Minibinder mutations against the Sakacin G immunity protein

The target is the Sakacin G immunity protein from Lactobacillales.

Target sequence: MANKDNIKTESKNNIEALLHLLEKRPVKSSELLDIIDVLSQVYSKIDIAKNPEALINRLVQYIRSVGIKGRLHFPKNEERLIIDLGSIGQKAGLNGLYMADFSDKSQFYTMSEHIPKH

Starting binder sequence: SDEELIYKLADKELEKQGLDPKSRLYKVVKKLVVLVVIKGNKIQEKEVYELAVKYLKEEGLEELIDDYIGFIMTLIYYNAHKAMQEFLAQQ

The two are predicted to dock like this:
């Protein structure tokens, strides 16, 4: 039986691995930099998230939305990490919340936090 | 019916992406968009990935898998979530 600590640990491992791969790219579009920022933000917040599955669900939807906007290509090794995060996020069920704008970067930041721009 | 609406919404969203609706790729992507909308959280992304690989092979598009499967998965899920949002808004 999975528990919240296992979900948080699995999410952080996948986010860290994905960040490592994306940060190594020699050329980064503004969309890729936005995804890197959001991955880092979710990594820092997930341990205190009341609903880590819902946070991961929003993360994956953000990656997909900004990825299509930026025409980003994810090779199979990066896609596997996104799929694993997606499997975690789907555990939020119907209460995982649908956003009007999945690509809204501000959803991952509080009102007092600075949102990096690119 | 609900299914007919979902198919229409899938077409609406995929046409916004500029995909050729007569292409073999469109056929694969639409089938999976509709499946994701219908199943929601009852189908895992890993299962959708495996189906995408299977359907691409069946359509003779296996050369796309190594280089484009991530973009294809992004197309599927982005458009499924847009179609799902619209479907729920009409309920």
């Amino acid at each position: 039986m999975a528990n919240k600590d296992n979900i948080k640990t699995e999410s952080k491992n996948n986010i860290e691995a994905l960040l490592h791969l994306l940060e190594k790219r020699p050329v980064k579009s503004s969309e890729l930099l936005d995804i890197i920022d959001v991955l880092s933000q979710v990594y820092s917040k997930i341990d205190i998230a009341k609903n880590p599955e819902a946070l991961i669900n929003r993360l994956v939807q953000y990656i997909r939305s900004v990825g299509i906007k930026g025409r980003l290509h994810f090779p199979k090794n990066e896609e596997r990490l996104i799929i694993d995060l997606g499997s975690i996020g789907q555990k939020a069920g119907l209460n995982g919340l649908y956003m009007a704008d999945f690509s809204d970067k501000s959803q991952f930041y509080t009102m007092s936090e600075h949102i990096p721009k690119h | 019916s609900d299914e007919e609406l979902i198919y229409k919404l899938a077409d609406k969203e995929l046409e916004k992406q500029g995909l050729d609706p007569k292409s073999r790729l469109y056929k694969v992507v639409k089938k999976l968009v509709v499946l994701v909308v219908i199943k929601g959280n009852k189908i895992q992304e890993k299962e959708v990935y495996e189906l995408a690989v299977k359907y691409l092979k069946e359509e003779g598009l296996e050369e796309l898998i190594d280089d484009y499967i991530g973009f294809i998965m992004t197309l599927i899920y982005y458009n499924a979530h847009k179609a799902m949002q619209e479907f729920l808004a009409q309920q």

All structures here are computed rather than measured, so every effect on binding is a prediction.

1. Binder F71 rests against target I68 and R71. What follows from changing F to Y at position 71? Predicted binding is essentially unchanged, and the starting design is kept. Y71 hydrogen-bonds to target R71 but no longer leans on I68, so a polar contact may simply be replacing a nonpolar one.

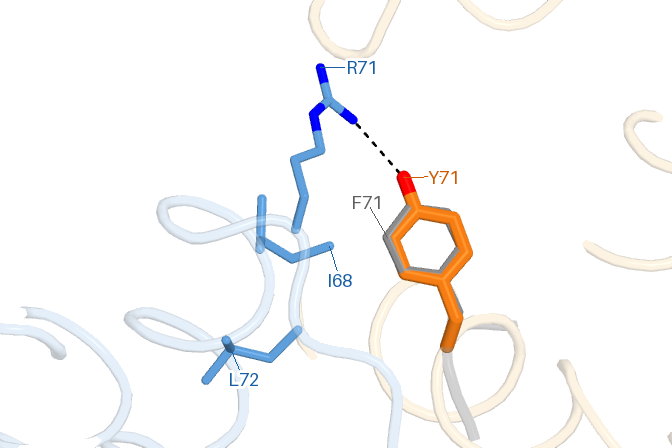
F to Y at position 71 near target I68, R71 and L72, with the old side chain gray, the new one orange and target residues blue. The close-ups each come from a single predicted structure, whose polar contacts are dashed; the discussion ignores those that don't recur across predictions.

2. Binder Q44 grazes target S87 and Q90, while binder G70 grazes target R64, F74 and E79. How does a mutant with Q to Y at position 44 and G to R at position 70 fare? It ranks worse and is dropped. The mutant cannot be placed reliably on the target, so its contacts offer no explanation.

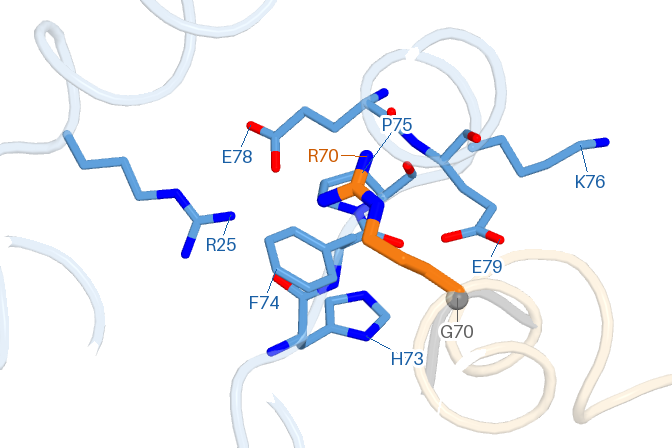
G to R at position 70, overlaid on the earlier design's pose, near target F74, K76 and E79.

3. Binder loop residue N41 touches target Q90 and G93, hydrogen-bonding to the G93 backbone, and binder Y77 lies against target R64. What is the effect of N to L at position 41 with Y to L at position 77? Predicted binding is improved, making this the best design so far. L41 meets target G93 and L94, L77 only brushes R64, and binder Q17 reaches target I68. Nonpolar contact between the leucines may outweigh the lost hydrogen bond, though neither mutation is tested alone.

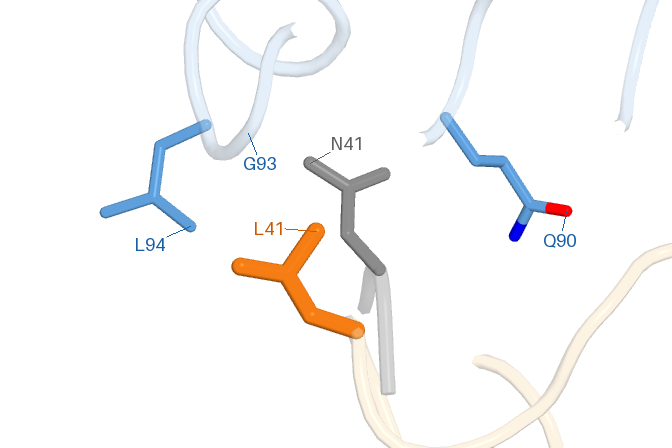
N to L at position 41, beside target Q90, G93 and L94.

4. Binder Q17 now sits against target I68, and binder D67 skims target H73 and F74. What happens with Q to V at position 17 and D to S at position 67? The pair is computed to be unfavorable and is not kept. V17 hardly reaches I68, and S67 remains peripheral. Valine may be too short to stand in for glutamine, although the lost charge at 67 could also matter.

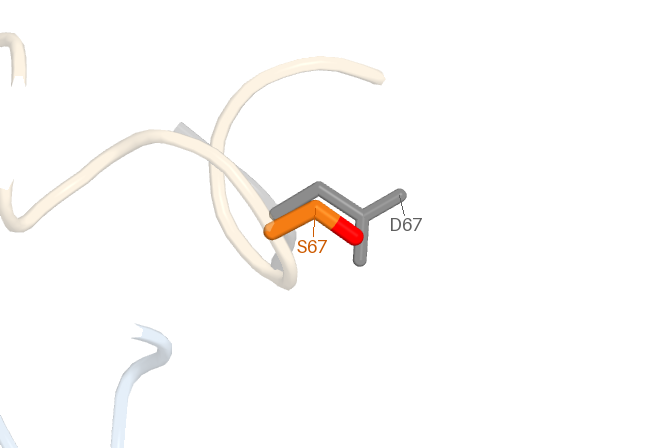
D to S at position 67, with no target residue close enough to draw.

5. Binder F71 contacts target I68, R71 and H73, and binder Y78, on the same helix, contacts target S65 and I68. How do F to V at position 71 and Y to W at position 78 compare with the best design so far? Predicted affinity is far lower, so both are discarded. W78 keeps the tyrosine's partners and adds target F102, while V71 retains only H73. Losing the ring's broad coverage at 71 is a plausible cause, but the bulkier W78 may contribute.

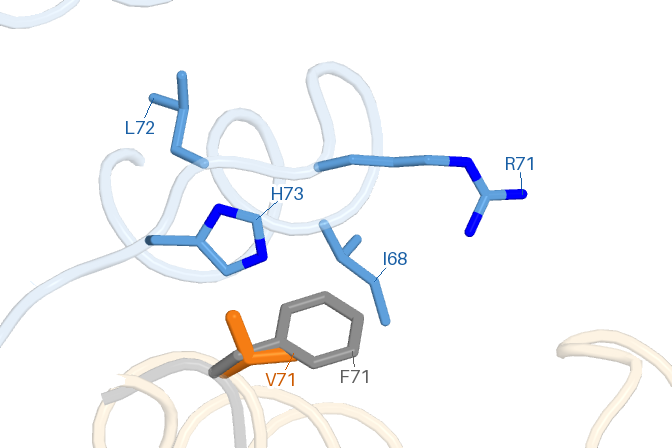
F to V at position 71, with target I68, R71, L72 and H73.

6. Binder Y49 lies across target E79, R80 and I83, and binder Q85 hydrogen-bonds to the backbone of target M99. What comes of Y to E at position 49 and Q to K at position 85? The mutant ranks far worse and is set aside. No dependable model of the complex emerges, so repulsion between binder E49 and target E79 is only a conjecture.

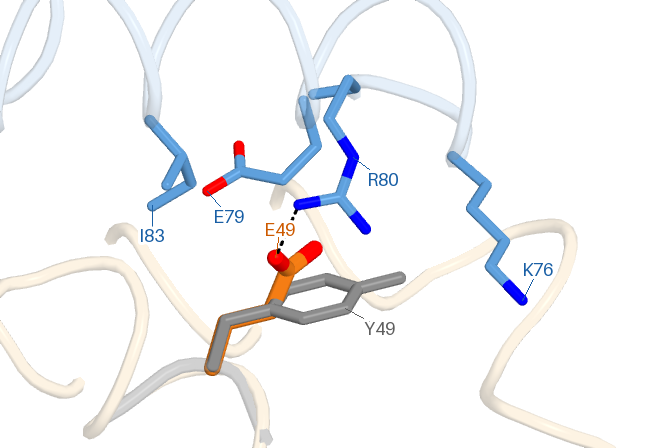
Y to E at position 49, near target K76, E79, R80 and I83.

7. Binder Q17 touches target I68, whereas binder N79 has no consistent partner. What do Q to W at position 17 and N to Y at position 79 do? They are predicted to impair binding and are not retained. W17 makes only glancing contact with target R71, as does Y79 with I68. Neither large ring appears to find a surface to settle against.

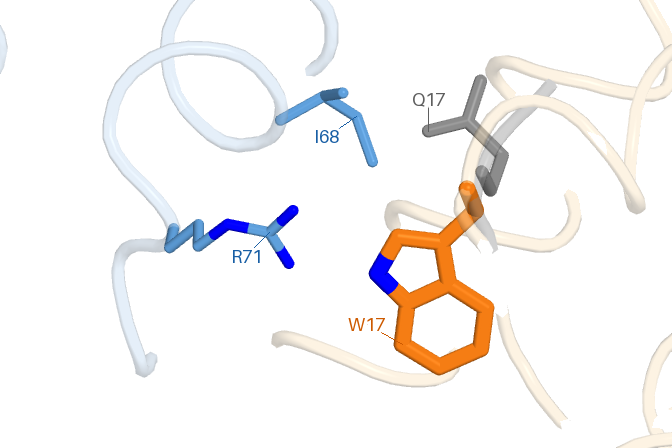
Q to W at position 17, beside target I68 and R71.

8. Binder Y68 leans on target H73, while binder T74 touches target R64 and I68 and hydrogen-bonds to that arginine. Where does a mutant with Y to K at position 68 and T to S at position 74 rank? It ranks better and becomes the best design so far. K68 still meets H73, and S74 keeps both neighbors, here without the hydrogen bond. Binder Y78 gains contact with target F102 as binder Q17 leaves target I68. The smaller serine may let the helix settle differently, but the contacts give no clear reason for the gain.

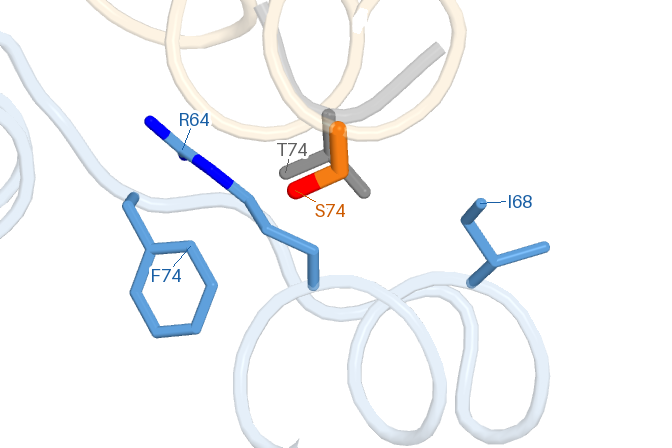
T to S at position 74, with target R64, I68 and F74.

9. Binder E45 forms a salt bridge with target R64, touches G86 and has a backbone hydrogen bond to Q90; binder D67 lies at the fringe of target H73, F74 and P75. What results from E to D at position 45 and D to E at position 67? Predicted affinity is higher, and both are carried forward. D45 gives up R64 and G86 but adds a hydrogen bond to Q90, while E67 stays at the fringe. The shorter acid may suit Q90 better, although its effect is not isolated.

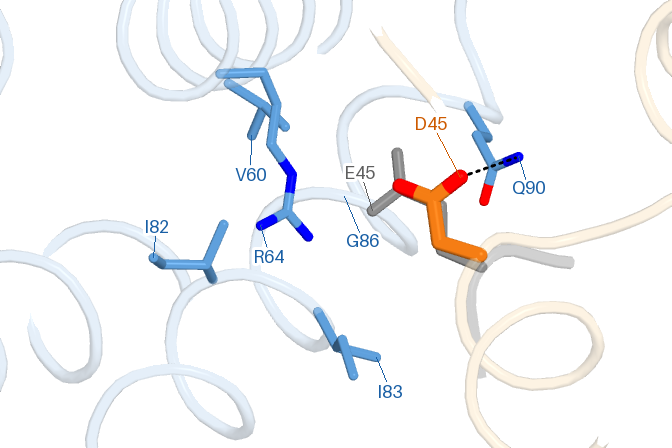
E to D at position 45, near target R64, G86 and Q90.

10. Binder I69 rests on target K76 and E79, and binder F71 on target R71 and H73. What if I to N at position 69 accompanies F to V at position 71? Predicted binding is reduced, and the mutant is dropped. N69 finds no lasting contact, and V71 scarcely reaches the target. The salt bridge from binder D66 to target K76 and the backbone bond from binder G70 to target F74 also disappear, suggesting that the nonpolar side chains help hold these links in place.

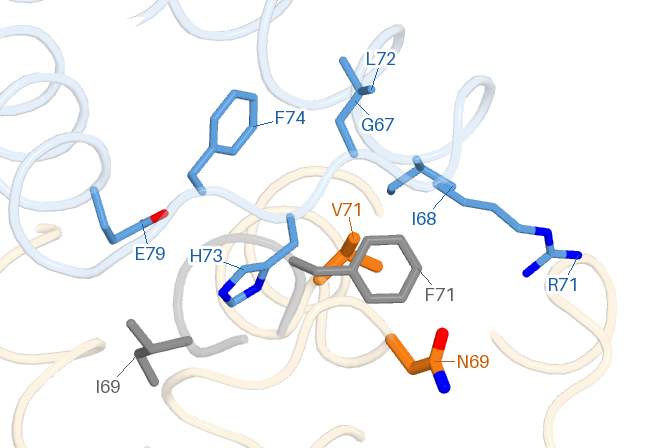
F to V at position 71 and I to N at position 69, near target R71, H73, F74 and E79.

11. Binder Q17 has a backbone hydrogen bond with target R71, and binder G70 bonds backbone to backbone with target F74. How do Q to A at position 17 and G to R at position 70 fare? They are computed to be strongly unfavorable and are discarded. The binder adopts another pose, with R70 against target Y98 and A17 lacking a regular partner. Arginine probably cannot fit where glycine lets the backbones meet.

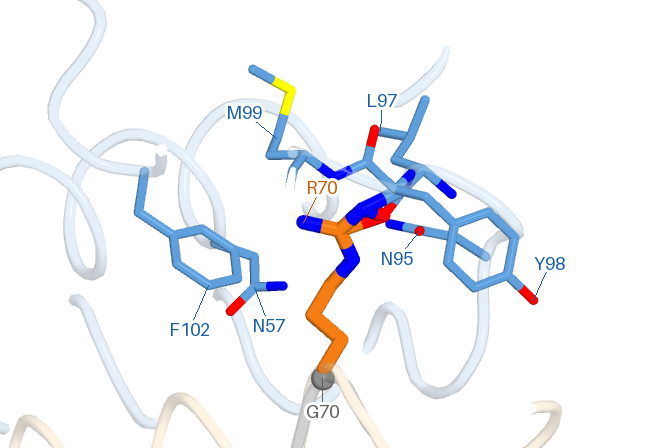
G to R at position 70, with the old binder overlaid on the new pose, near target L97, Y98 and M99.

12. Binder Y49 covers target E79 and I83, and binder L75 lightly brushes target I68. What is the result of Y to K at position 49 and L to K at position 75? Predicted affinity is much lower, so neither stays. The binder docks differently, with K49 on target F102 and K75 just reaching Q90. Charged lysines may be poor partners for the target isoleucines that these positions otherwise face.

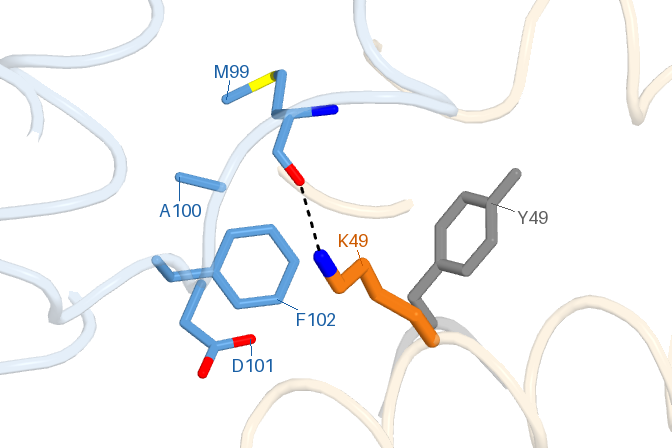
Y to K at position 49, with the old binder overlaid on the new pose, near target M99, D101 and F102.

13. Binder G70 shares its backbone hydrogen bond with target F74, and binder L77 grazes target R64. What follows from G to M at position 70 and L to E at position 77? The pair is predicted to impair binding severely and is rejected. M70 presses against target F74 and E79, but the backbone bond is gone, and E77 forms no salt bridge with R64. A side chain at 70 likely holds the backbones apart.

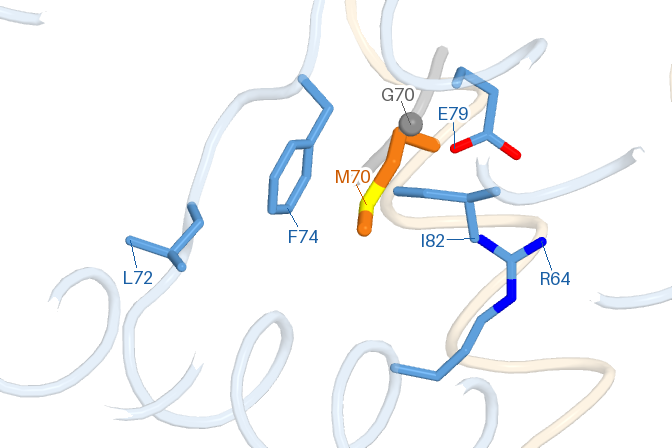
G to M at position 70, among target R64, F74, E79 and I82.

14. Binder Y49 contacts target E79 and I83, and binder F71 contacts target R71 and H73. How do Y to L at position 49 and F to V at position 71 compare with the best design so far? The mutant ranks far worse and is not kept. L49 only skims I83, V71 holds just H73, and binder K68 and I69 lose their contacts too. Nonpolar character seems insufficient without the reach of a ring at one or both sites.

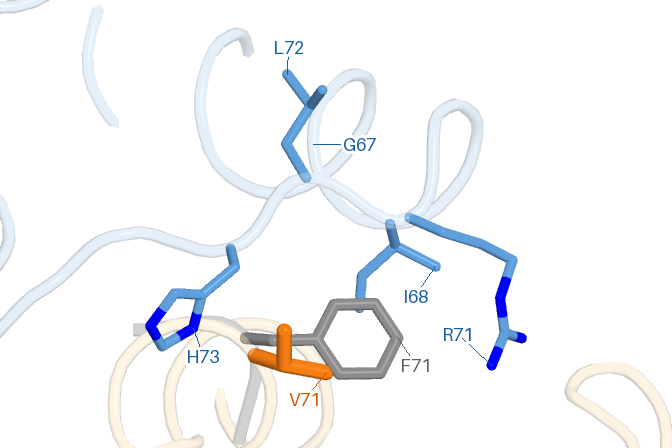
F to V at position 71, near target I68, R71 and H73.

15. Binder H81 lies against target Q61 and F102. What does H to Q at position 81 do? It is predicted to improve binding, and the mutant becomes the best design so far. Q81 keeps only F102. Elsewhere, binder Q17 hydrogen-bonds to target R71 and binder L77 settles on target R64, while binder Y78 leaves F102. The gain belongs to this lone mutation, perhaps because flexible glutamine lets the helix seat more comfortably.

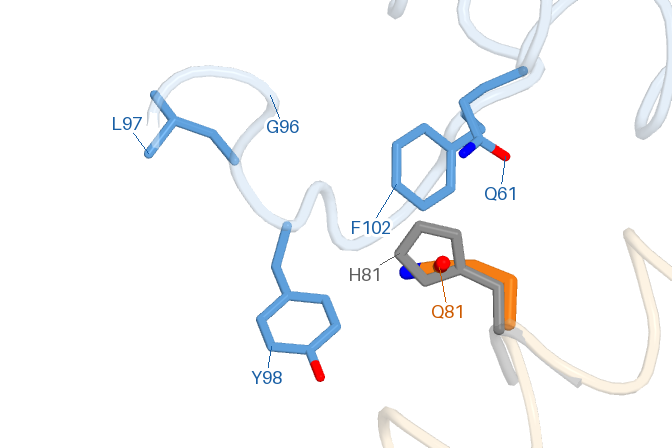
H to Q at position 81, near target Q61, Y98 and F102.

16. Binder G70 bonds to the backbone of target F74, and binder F71 spans target I68, R71 and H73. What happens with G to Y at position 70 and F to I at position 71? Predicted binding is sharply reduced, and both are dropped. The binder's placement is too uncertain to read contacts from, though crowding by tyrosine would fit the earlier results at 70.

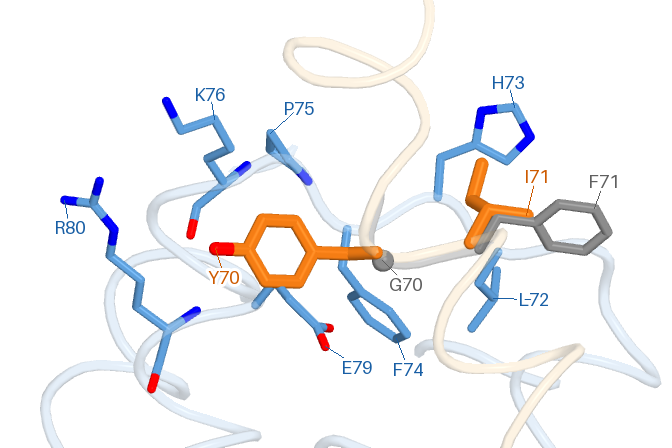
G to Y at position 70 and F to I at position 71, overlaid on the earlier design's pose, near target H73, F74 and E79.

17. Starting from those same contacts, what about G to W at position 70 and F to Q at position 71? This combination is computed to be highly unfavorable and is set aside. Again no trustworthy arrangement emerges. Tryptophan may block the approach to target F74, while glutamine removes the neighboring aromatic surface.

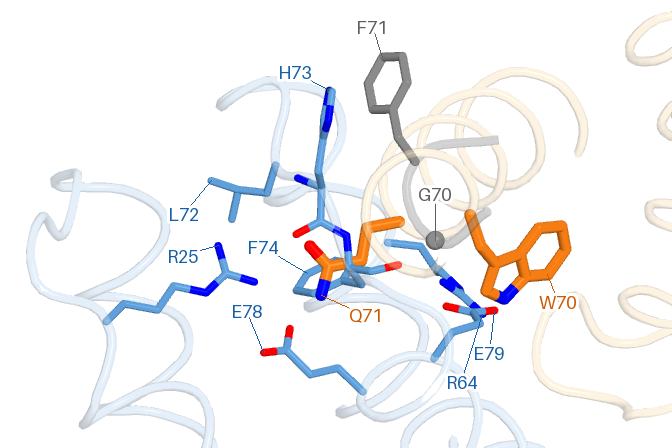
G to W at position 70 and F to Q at position 71, overlaid on the earlier design's pose, near target H73, F74 and E79.

18. Binder Y49 sits on target E79 and I83, and binder F71 on target I68, R71 and H73. Where do Y to T at position 49 and F to W at position 71 leave the design? It ranks worse, so the best design so far stands. T49 hardly reaches its partners, W71 keeps only H73, and binder Q17 loses its hydrogen bond to target R71. Threonine may be too short, tryptophan too bulky, or both.

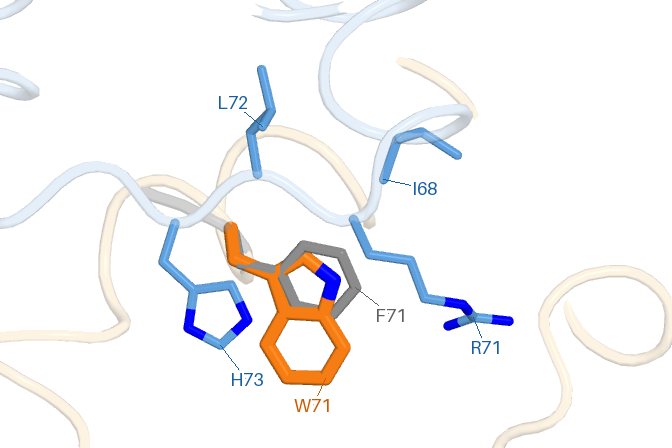
F to W at position 71, with target I68, R71, L72 and H73.

19. Binder D66 holds target K76 through a salt bridge and a bond between backbones, and binder M73 touches target E79. What is the effect of D to E at position 66 and M to G at position 73? Predicted affinity is far lower, and neither is kept. E66 preserves the salt bridge but not the backbone bond, G73 has no consistent contact, and binder I69 slips off K76. Glycine may both leave a gap and weaken the helix, though the longer acid could share responsibility.

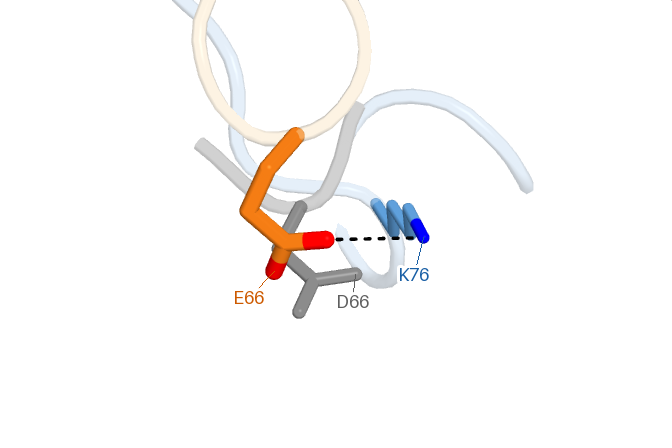
D to E at position 66, beside target K76.

The best design overall is mutant 15, which ranks far better than the start and has a confidently predicted interface. It carries L41 and L77 from mutant 3, K68 and S74 from mutant 8, D45 and E67 from mutant 9, and its own Q81.

Final binder sequence: SDEELIYKLADKELEKQGLDPKSRLYKVVKKLVVLVVIKGLKIQDKEVYELAVKYLKEEGLEELIDEKIGFIMSLILYNAQKAMQEFLAQQ

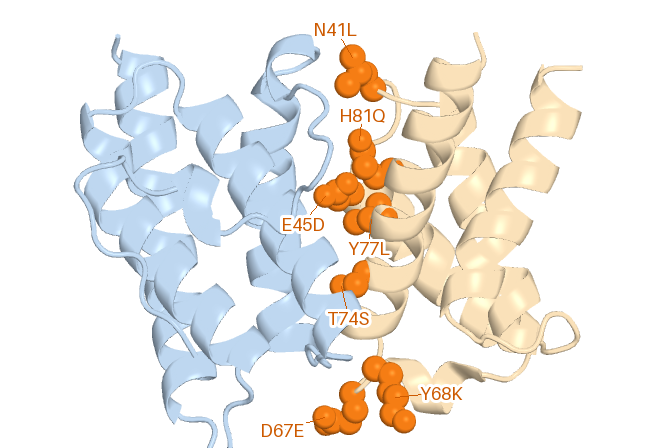
The whole final complex, with the target pale blue, the binder pale orange and side chains that differ from the start as orange spheres.

Against this target, the predictions favor close backbone contact, with binder G70 bonded to target F74 and binder D66 to target K76, where the aspartate also makes a salt bridge. Around these they favor substantial nonpolar or aromatic side chains: I69 and M73 by target E79, Y49 across target E79 and I83, and F71 over target I68, R71 and H73. Tyrosine serves about equally well at 71.

Further along the binder helix, the favored design places small S74 and nonpolar L77 against target R64, L75 and Y78 against target I68, and glutamine rather than histidine at 81 against target F102. Elsewhere, nonpolar L41 meets target L94, the short acid D45 bonds to target Q90, and Q17 reaches target R71. Of the retained mutations, only the one at 81 is tested alone.

The predictions argue against a large side chain at binder position 70, loss of the ring at 49 or 71, replacement of Q17, and giving up the nonpolar contacts at 69 or 73. These cautions all come from paired mutations, so they are firmest at 49, 70 and 71, where predicted losses recur with different partners and are often large.